Shaping a minibinder against a BrnT family toxin

A tryptophan, with its broad, flat ring, stands out on one strand of a BrnT family toxin from Coriobacteriales. It belongs to a site made of strands, loops and helices, which a 90-residue minibinder approaches with its second and third helices. The structures and binding effects described here are all model predictions, not experimental findings.

The target sequence is MKEDYEFEWDSEKAKTNSHKHGISFPEAETIWDDPQALEVHLVSDPEDRWAIIGRTAKDCYLTAIFTWRDSRIRIISARKSTKKEIDSYEKYQ

The starting binder is NEEKEKKEKVIKKLKEISKKLKLNEKQQKYLELLIHNIRIGPPSPKYIVYMVKRFFKFIESNIDDKKLEIFKEAVEEMKEFLLKLFGINQ

Structure prediction before any mutation:
């Protein structure tokens, strides 16, 4: 039942994401702590990309875009969730 | 193809175990999303195990105390199955 995965990211992308969206990638890691987080597949070109939508401890809905690199989760971007994403998440509540 | 076959074995086992848990409507919808994600996602054992773990986290966060023992048995049964199929618990 415990997760055994680690996170990684490009440091320059993390800086750009923080300036653009106001969300740090360390904060985005906490999406994965939401047991009710919703994962959806996005694209497979050139590699599979996924979105995860979840609630943080601050009662904010965040969406992270990520891919798998071996045993690691590579965060590509993170932002506040859209209304559609929140609606999708709440459908399972 | 061996990887697709293993995916379907995991899906079959998940469905079997889920019947024992008597999922409510929301839990059933979440299971269907996970099955979809396993089918379209990468064939790696790590990804498949990650999706299975997400399912059990979801169930655990919503579990009725009356179902707790059945839930624990389901988790152990699935862990044993995944070990035999993938050798992951090493």
């Amino acid at each position: 039942m415990k997760e055994d995965y680690e996170f990684e990211w490009d440091s320059e992308k993390a800086k750009t994401n923080s300036h653009k969206h106001g969300i740090s990638f360390p904060e985005a890691e906490t999406i994965w702590d939401d047991p009710q987080a919703l994962e959806v597949h996005l694209v497979s070109d050139p590699e599979d990309r996924w979105a995860i939508i979840g609630r943080t401890a601050k009662d904010c809905y965040l969406t992270a875009i990520f891919t798998w690199r071996d045993s690691r989760i590579r965060i590509i971007s993170a932002r506040k969730s859209t209304k559609k994403e929140i609606d999708s998440y709440e459908k399972y509540q | 193809n061996e990887e697709k076959e293993k995916k379907e074995k995991v899906i079959k086992k998940l469905k079997e175990i889920s019947k024992k848990l008597k999922l409510n409507e929301k839990q059933q919808k979440y299971l269907e999303l996970l099955i979809h994600n396993i089918r379209i996602g990468p064939p790696s054992p790590k990804y498949i195990v990650y999706m299975v773990k997400r399912f059990f986290k979801f169930i655990e966060s919503n579990i009725d105390d009356k179902k707790l023992e059945i839930f624990k048995e389901a988790v152990e049964e699935m862990k044993e199955f995944l070990l035999k199929l993938f050798g992951i618990n090493q």

Each trial makes substitutions in the template, the best design so far, and is judged against it. Substitutions always belong to the binder.

Binder Lys29 rests against the target's Tyr92. Binder Tyr50 lies against target Tyr5, Trp32, Glu39 and Trp68, with hydrogen bonds to Trp32 and Glu39. Do K29I and Y50K cost us anything in binding? Yes, predicted binding falls sharply, and the model cannot place the variant reliably. Lysine is probably a poor stand-in for a ring among aromatic neighbours, though either substitution could be responsible.

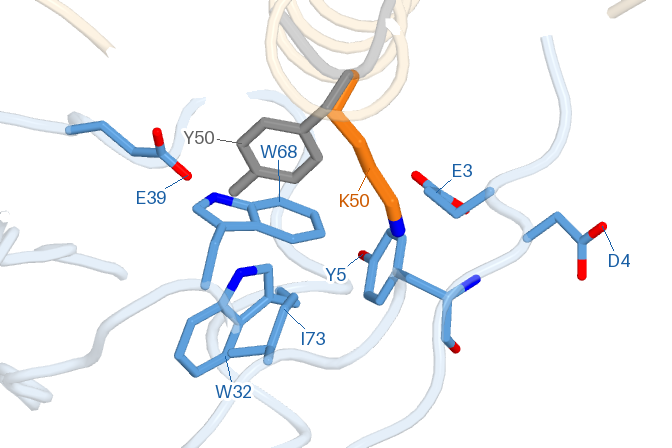
Y50K overlaid on the template's pose near target Tyr5, Trp32, Glu39 and Trp68, with the old side chain gray, the new one orange and target residues blue. Dashes in these pictures mark polar contacts in a single prediction; the description keeps to bonds found in a majority of the models.

Binder Arg54 hydrogen-bonds to the backbone of target Asp34, while binder Lys57 forms a salt bridge with target Glu3 and touches Pro35. Are R54F and K57L together affinity-enhancing, affinity-reducing or affinity-neutral? Strongly affinity-reducing in the prediction, with no dependable pose. Both replace a positive charge with a hydrophobic group, which plausibly suits this acidic patch badly.

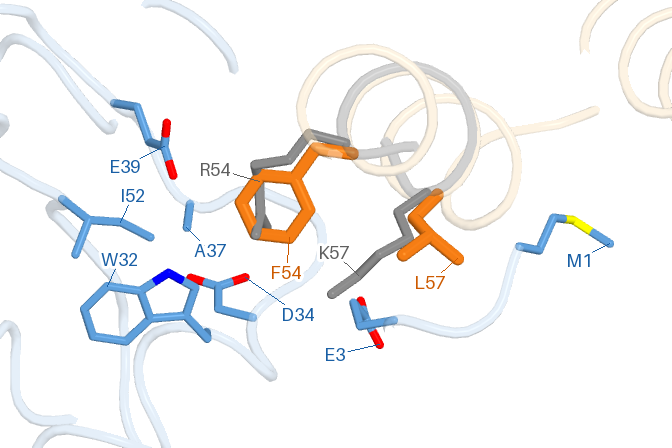
R54F and K57L overlaid on the template's pose near target Glu3, Asp34 and Glu39.

Binder Tyr47 leans on the target's Trp68. Is Y47E deleterious to binding? Yes, it is predicted to be severely so, and the placement of the binder becomes uncertain. Glutamate offers little flat surface to a tryptophan and brings negative charge to an already acidic site, either of which could explain the loss.

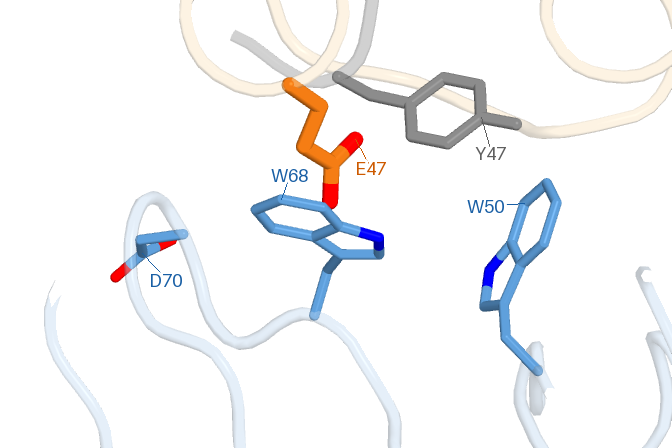
Y47E with target Trp50, Trp68 and Asp70.

Binder Asn37 hydrogen-bonds to the backbone of target Glu39 and touches Trp50, and binder Ser61 meets target Pro35. Is this a worse binder after N37M and S61V? Yes, it is expected to bind worse. Met37 touches Glu39 and Trp50 without the hydrogen bond, and Val61 makes no lasting contact. The pose shifts, drawing binder Lys26 and Tyr30 off target Tyr92. The asparagine may help hold the binder in register, but it is not tested alone.

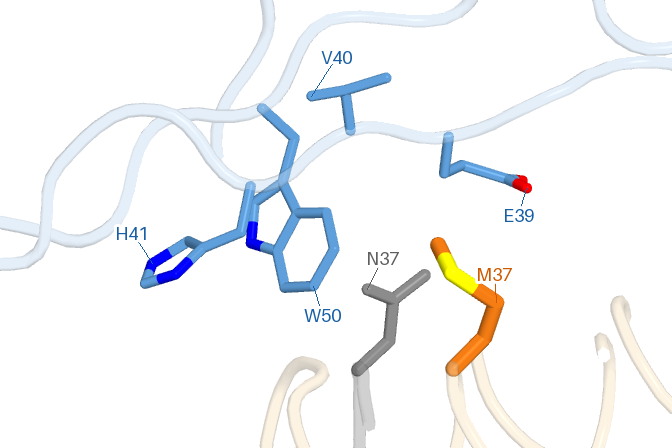
N37M with target Glu39, His41 and Trp50.

Binder Ile40 sits against target His41, whereas binder Glu60 has no regular partner on the target. Do I40N and E60D cost us any binding? Yes, the model predicts a loss. Asn40 only grazes His41 and Asp60 stays out of contact, although binder Asn37 gains a hydrogen bond to the His41 backbone. Poorer packing at position 40 is a likely cause, and aspartate's low helix propensity may contribute.

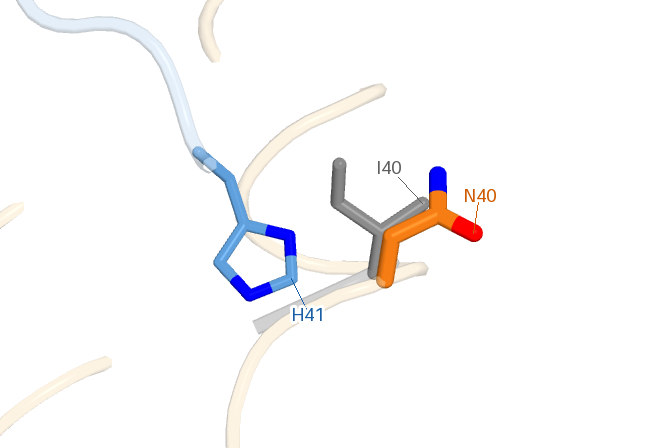
I40N with target His41.

Binder Lys26 lies along Tyr92 and Gln93 at the end of the target chain and hydrogen-bonds to the Gln93 backbone. Binder Val75, in helix 4, has no consistent target contact. How should we categorise K26E with V75G? As strongly affinity-reducing in the model, which finds no trustworthy pose. Glutamate cannot donate lysine's hydrogen bond, and glycine may weaken the binder's own fold. The trial cannot separate these explanations.

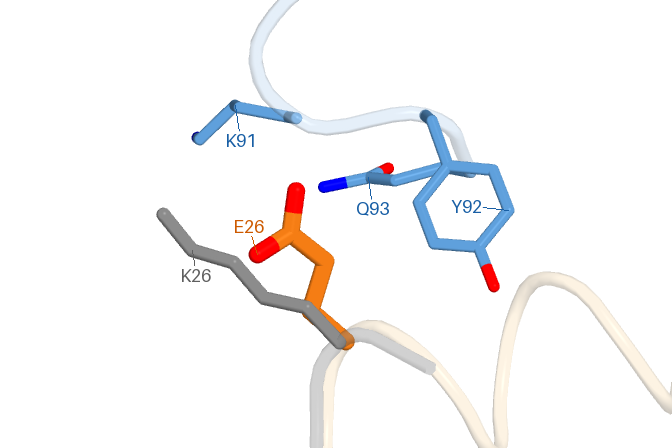
K26E with target Lys91, Tyr92 and Gln93.

Binder Met51 just brushes target Glu39. Is M51W deleterious? Yes, the predicted damage is large, and no convincing pose emerges. So light a contact hardly explains the result. Perhaps a bulky, rigid ring does not fit where the flexible methionine does.

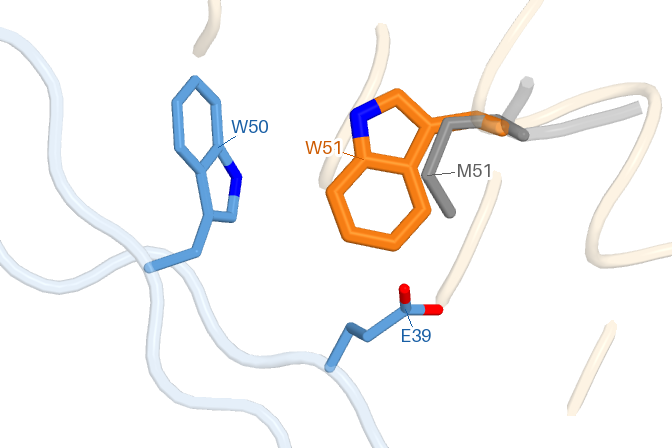
M51W with target Glu39 and Trp50.

Binder Leu33 meets target Leu38, and binder Phe58 rests on target Gln36. Does the design bind worse after L33E and F58L? Yes, far worse by prediction, and its position on the target is unresolved. A charge facing a leucine is probably costly, and removing the ring at 58 may add to the cost.

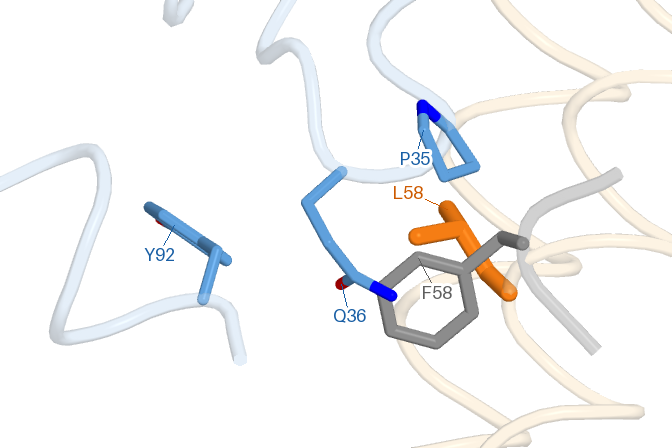
F58L with target Pro35, Gln36 and Tyr92.

Binder Glu60 lies in helix 3 and makes no stable contact with the target. Does E60P cost us anything? Yes, some predicted binding is lost. Pro60 does not engage the target either, but neighbouring Ser61 loses its contact with target Pro35. Proline lacks the backbone NH that a helix uses, so the effect probably passes through the binder's shape.

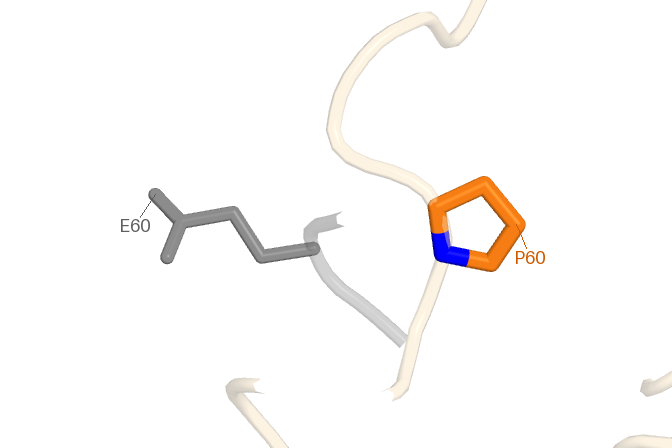
E60P with the earlier binder overlaid on the new pose and no target residue near enough to draw.

Binder Leu33 makes a hydrophobic contact with target Leu38. Does L33Y enhance affinity, reduce it or leave it alone? It reduces predicted affinity, and the pose is too uncertain to give new contacts. Since the earlier variant carrying glutamate here also loses ground, this spot seems to favor a nonpolar side chain of modest size.

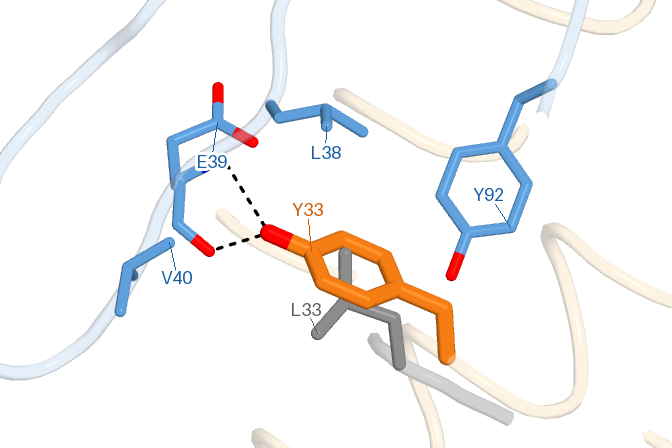
L33Y with target Leu38, Glu39 and Tyr92.

Binder Lys29 touches target Tyr92, and binder Lys57 pairs with target Glu3 while touching Pro35. Are K29M and K57R deleterious? No, they are predicted to be highly advantageous, and this variant becomes the template. Met29 lies against both Lys91 and Tyr92 of the target. Arg57 gives up the salt bridge but touches target Glu3, Asp33 and Pro35 and hydrogen-bonds to the backbone of Trp32 and Asp33. Methionine plausibly offers a pliable nonpolar surface, and arginine more hydrogen-bond donors, but the credit belongs to the pair.

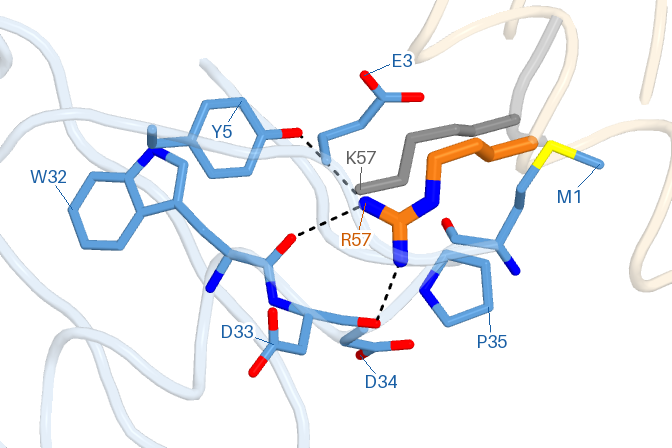
K57R with target Glu3, Trp32, Asp33 and Pro35.

In this template, binder Tyr47 touches both Trp50 and Trp68 of the target. Does Y47E make a worse binder in this setting? Yes, it is predicted to bind much worse, again without a reliable pose. The same result in two backgrounds strengthens the inference that these tryptophans favor a ring over an acid.

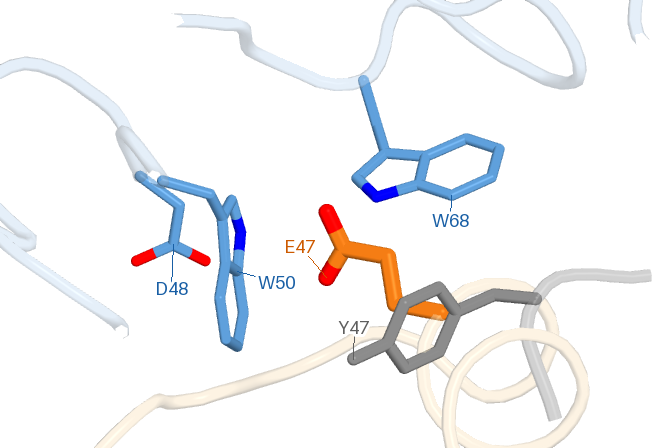
Y47E with target Asp48, Trp50 and Trp68.

Binder Phe58 now contacts target Gln36 and Tyr92. Does F58Y cost us anything? No, it gains predicted binding and joins K29M and K57R in the template. Tyr58 stays against Gln36 and hydrogen-bonds to the backbone of Tyr92. Elsewhere, binder Tyr47 takes over from binder Tyr50 in bonding to target Trp32, and binder Lys26 switches its hydrogen bond from the backbone of target Lys91 to that of Gln93. The likely benefit is a hydroxyl that reaches a backbone partner while the ring is preserved.

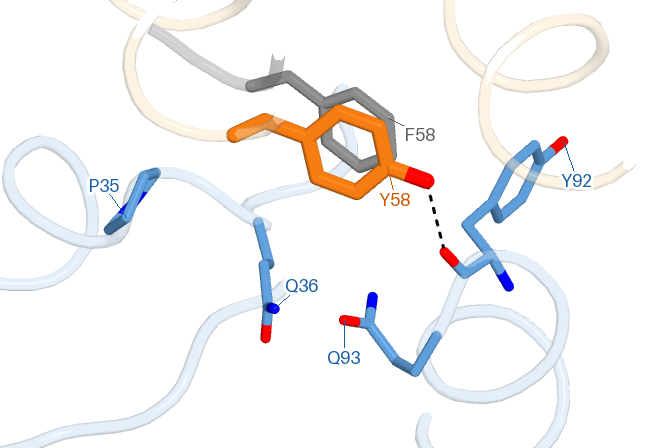
F58Y with target Pro35, Gln36, Tyr92 and Gln93.

Binder Ile40 now spans target His41 and Trp50, and binder Met51 lightly touches target Glu39. Where do I40N and M51K fall: enhancing, reducing or neutral? They are strongly affinity-reducing in the prediction. Asn40 keeps only His41, and Lys51 forms a salt bridge with Glu39. Binder Tyr47 loses its hold on target Trp32, and binder Pro42 leaves target Trp68. The new salt bridge apparently does not repay the disturbance around it.

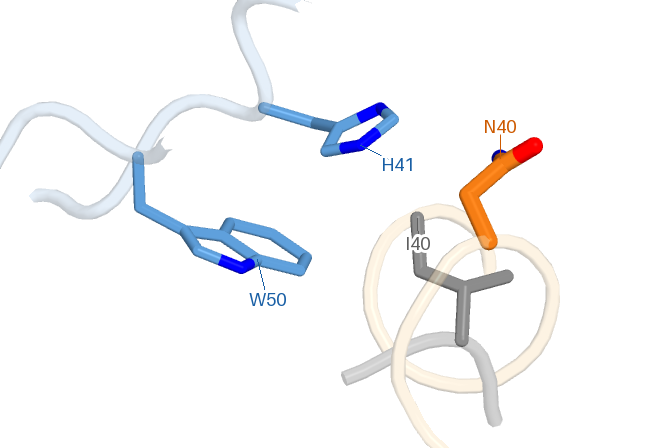
I40N with target His41 and Trp50.

Binder Tyr30 hydrogen-bonds to the backbone of target Pro35 and Ala37 and touches Tyr92. Binder Asn37 bonds to the backbone of target Glu39 and touches Trp50. Are Y30H and N37F deleterious? Yes, heavily so in the model. His30 touches Gln36 and Tyr92 and bonds to the Tyr92 backbone instead, while binder Tyr58 loses its own bond there. Phe37 contacts Glu39 and Trp50 with no hydrogen bond. As with Met37, packing seems not to replace the original backbone bonding, though neither substitution is isolated.

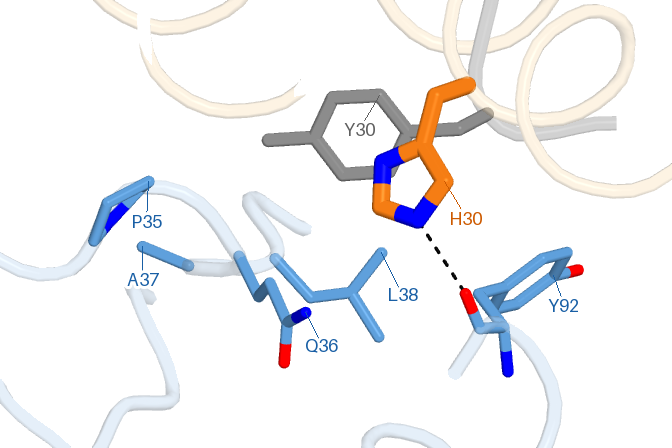
Y30H with target Pro35, Gln36, Ala37 and Tyr92.

Binder Ile40 covers target His41 and Trp50. Is the design a worse binder with I40N alone? Yes, it is expected to bind worse. Asn40 retains His41 but loses Trp50, and binder Pro42 again comes away from target Trp68. A short polar side chain probably covers these rings poorly. The loss is smaller than with M51K included, suggesting that Lys51 does harm of its own in that pair.

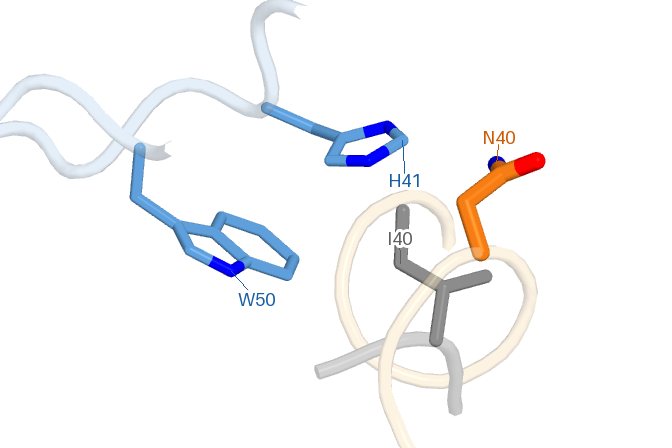
I40N beside target His41 and Trp50.

The template still has Ile40 against the target's His41 and Trp50. Does I40R cost us anything? No, predicted binding holds at about the same level, and the template keeps isoleucine. Arg40 touches both rings and adds a hydrogen bond to His41. Its long side chain seems to supply the packing that asparagine cannot, so coverage may matter more here than being nonpolar.

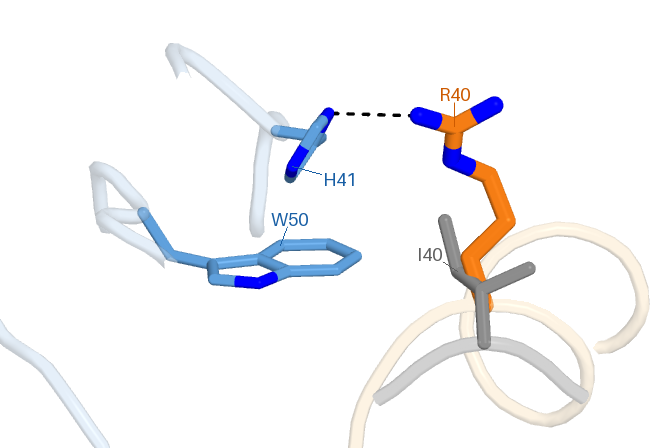
I40R with target His41 and Trp50.

Binder Val49 makes glancing contact with target Asp4. Binder Tyr58 rests on target Gln36 and bonds to the backbone of Tyr92. How should we categorise V49I with Y58I? As strongly affinity-reducing by prediction, with no credible pose. Isoleucine at 58 has neither the ring nor the hydroxyl, which makes it the likelier cause, but V49I cannot be cleared.

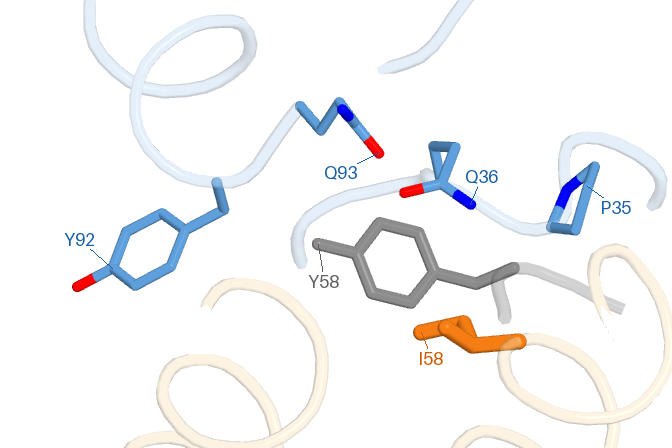
Y58I with target Pro35, Gln36, Tyr92 and Gln93.

The best design overall carries K29M, K57R and F58Y. It is predicted to bind far better than the starting binder, and its interface is modelled with confidence.

Its sequence is NEEKEKKEKVIKKLKEISKKLKLNEKQQMYLELLIHNIRIGPPSPKYIVYMVKRFFRYIESNIDDKKLEIFKEAVEEMKEFLLKLFGINQ

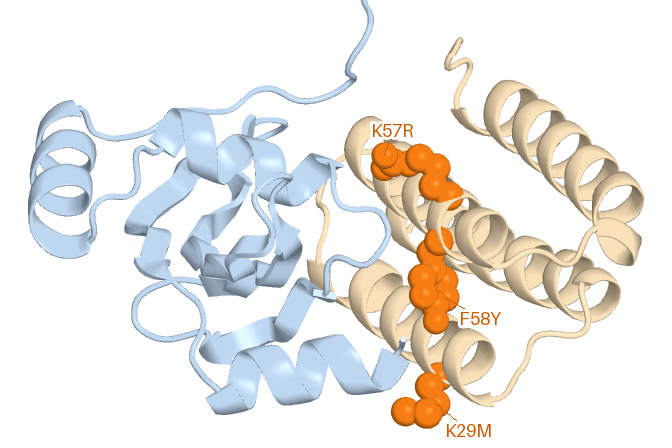
The whole final complex, with the target pale blue, the binder pale orange and side chains that differ from the start as orange spheres.

The predictions favor aromatic side chains facing the target's aromatic patch. In the final model, binder Tyr47 lies against target Tyr5, Trp32, Glu39, Trp68 and Ile73 and hydrogen-bonds to Trp32 and Glu39. Binder Tyr50 also meets target Tyr5 and Trp32, and binder Pro42 and Pro43 rest on target Trp68. Nearby, binder Arg54 forms a salt bridge with target Glu39. Arginine is favored at binder position 57 too, though it is tested only with Met29 and its contacts do not persist in the final model.

Along the target's strand, the predictions favor a compact hydrophobe at binder position 33 for Leu38, asparagine at 37 for the Glu39 backbone, and isoleucine or arginine at 40 to cover His41 and Trp50. Around target Tyr92, they favor binder Lys26, Met29 and Tyr30, together with a tyrosine at 58 whose hydroxyl can reach the backbone. The evidence for positions 26, 29, 30, 37, 50, 54 and 57 comes from paired substitutions and is less certain.

The clearest things to avoid in the binder are glutamate at 47, tryptophan at 51, tyrosine at 33, asparagine at 40 and proline at 60. More broadly, the predictions favor keeping the rings, the backbone hydrogen bonds and the helices that position them, since a new contact in one place does not necessarily offset what is disturbed in another.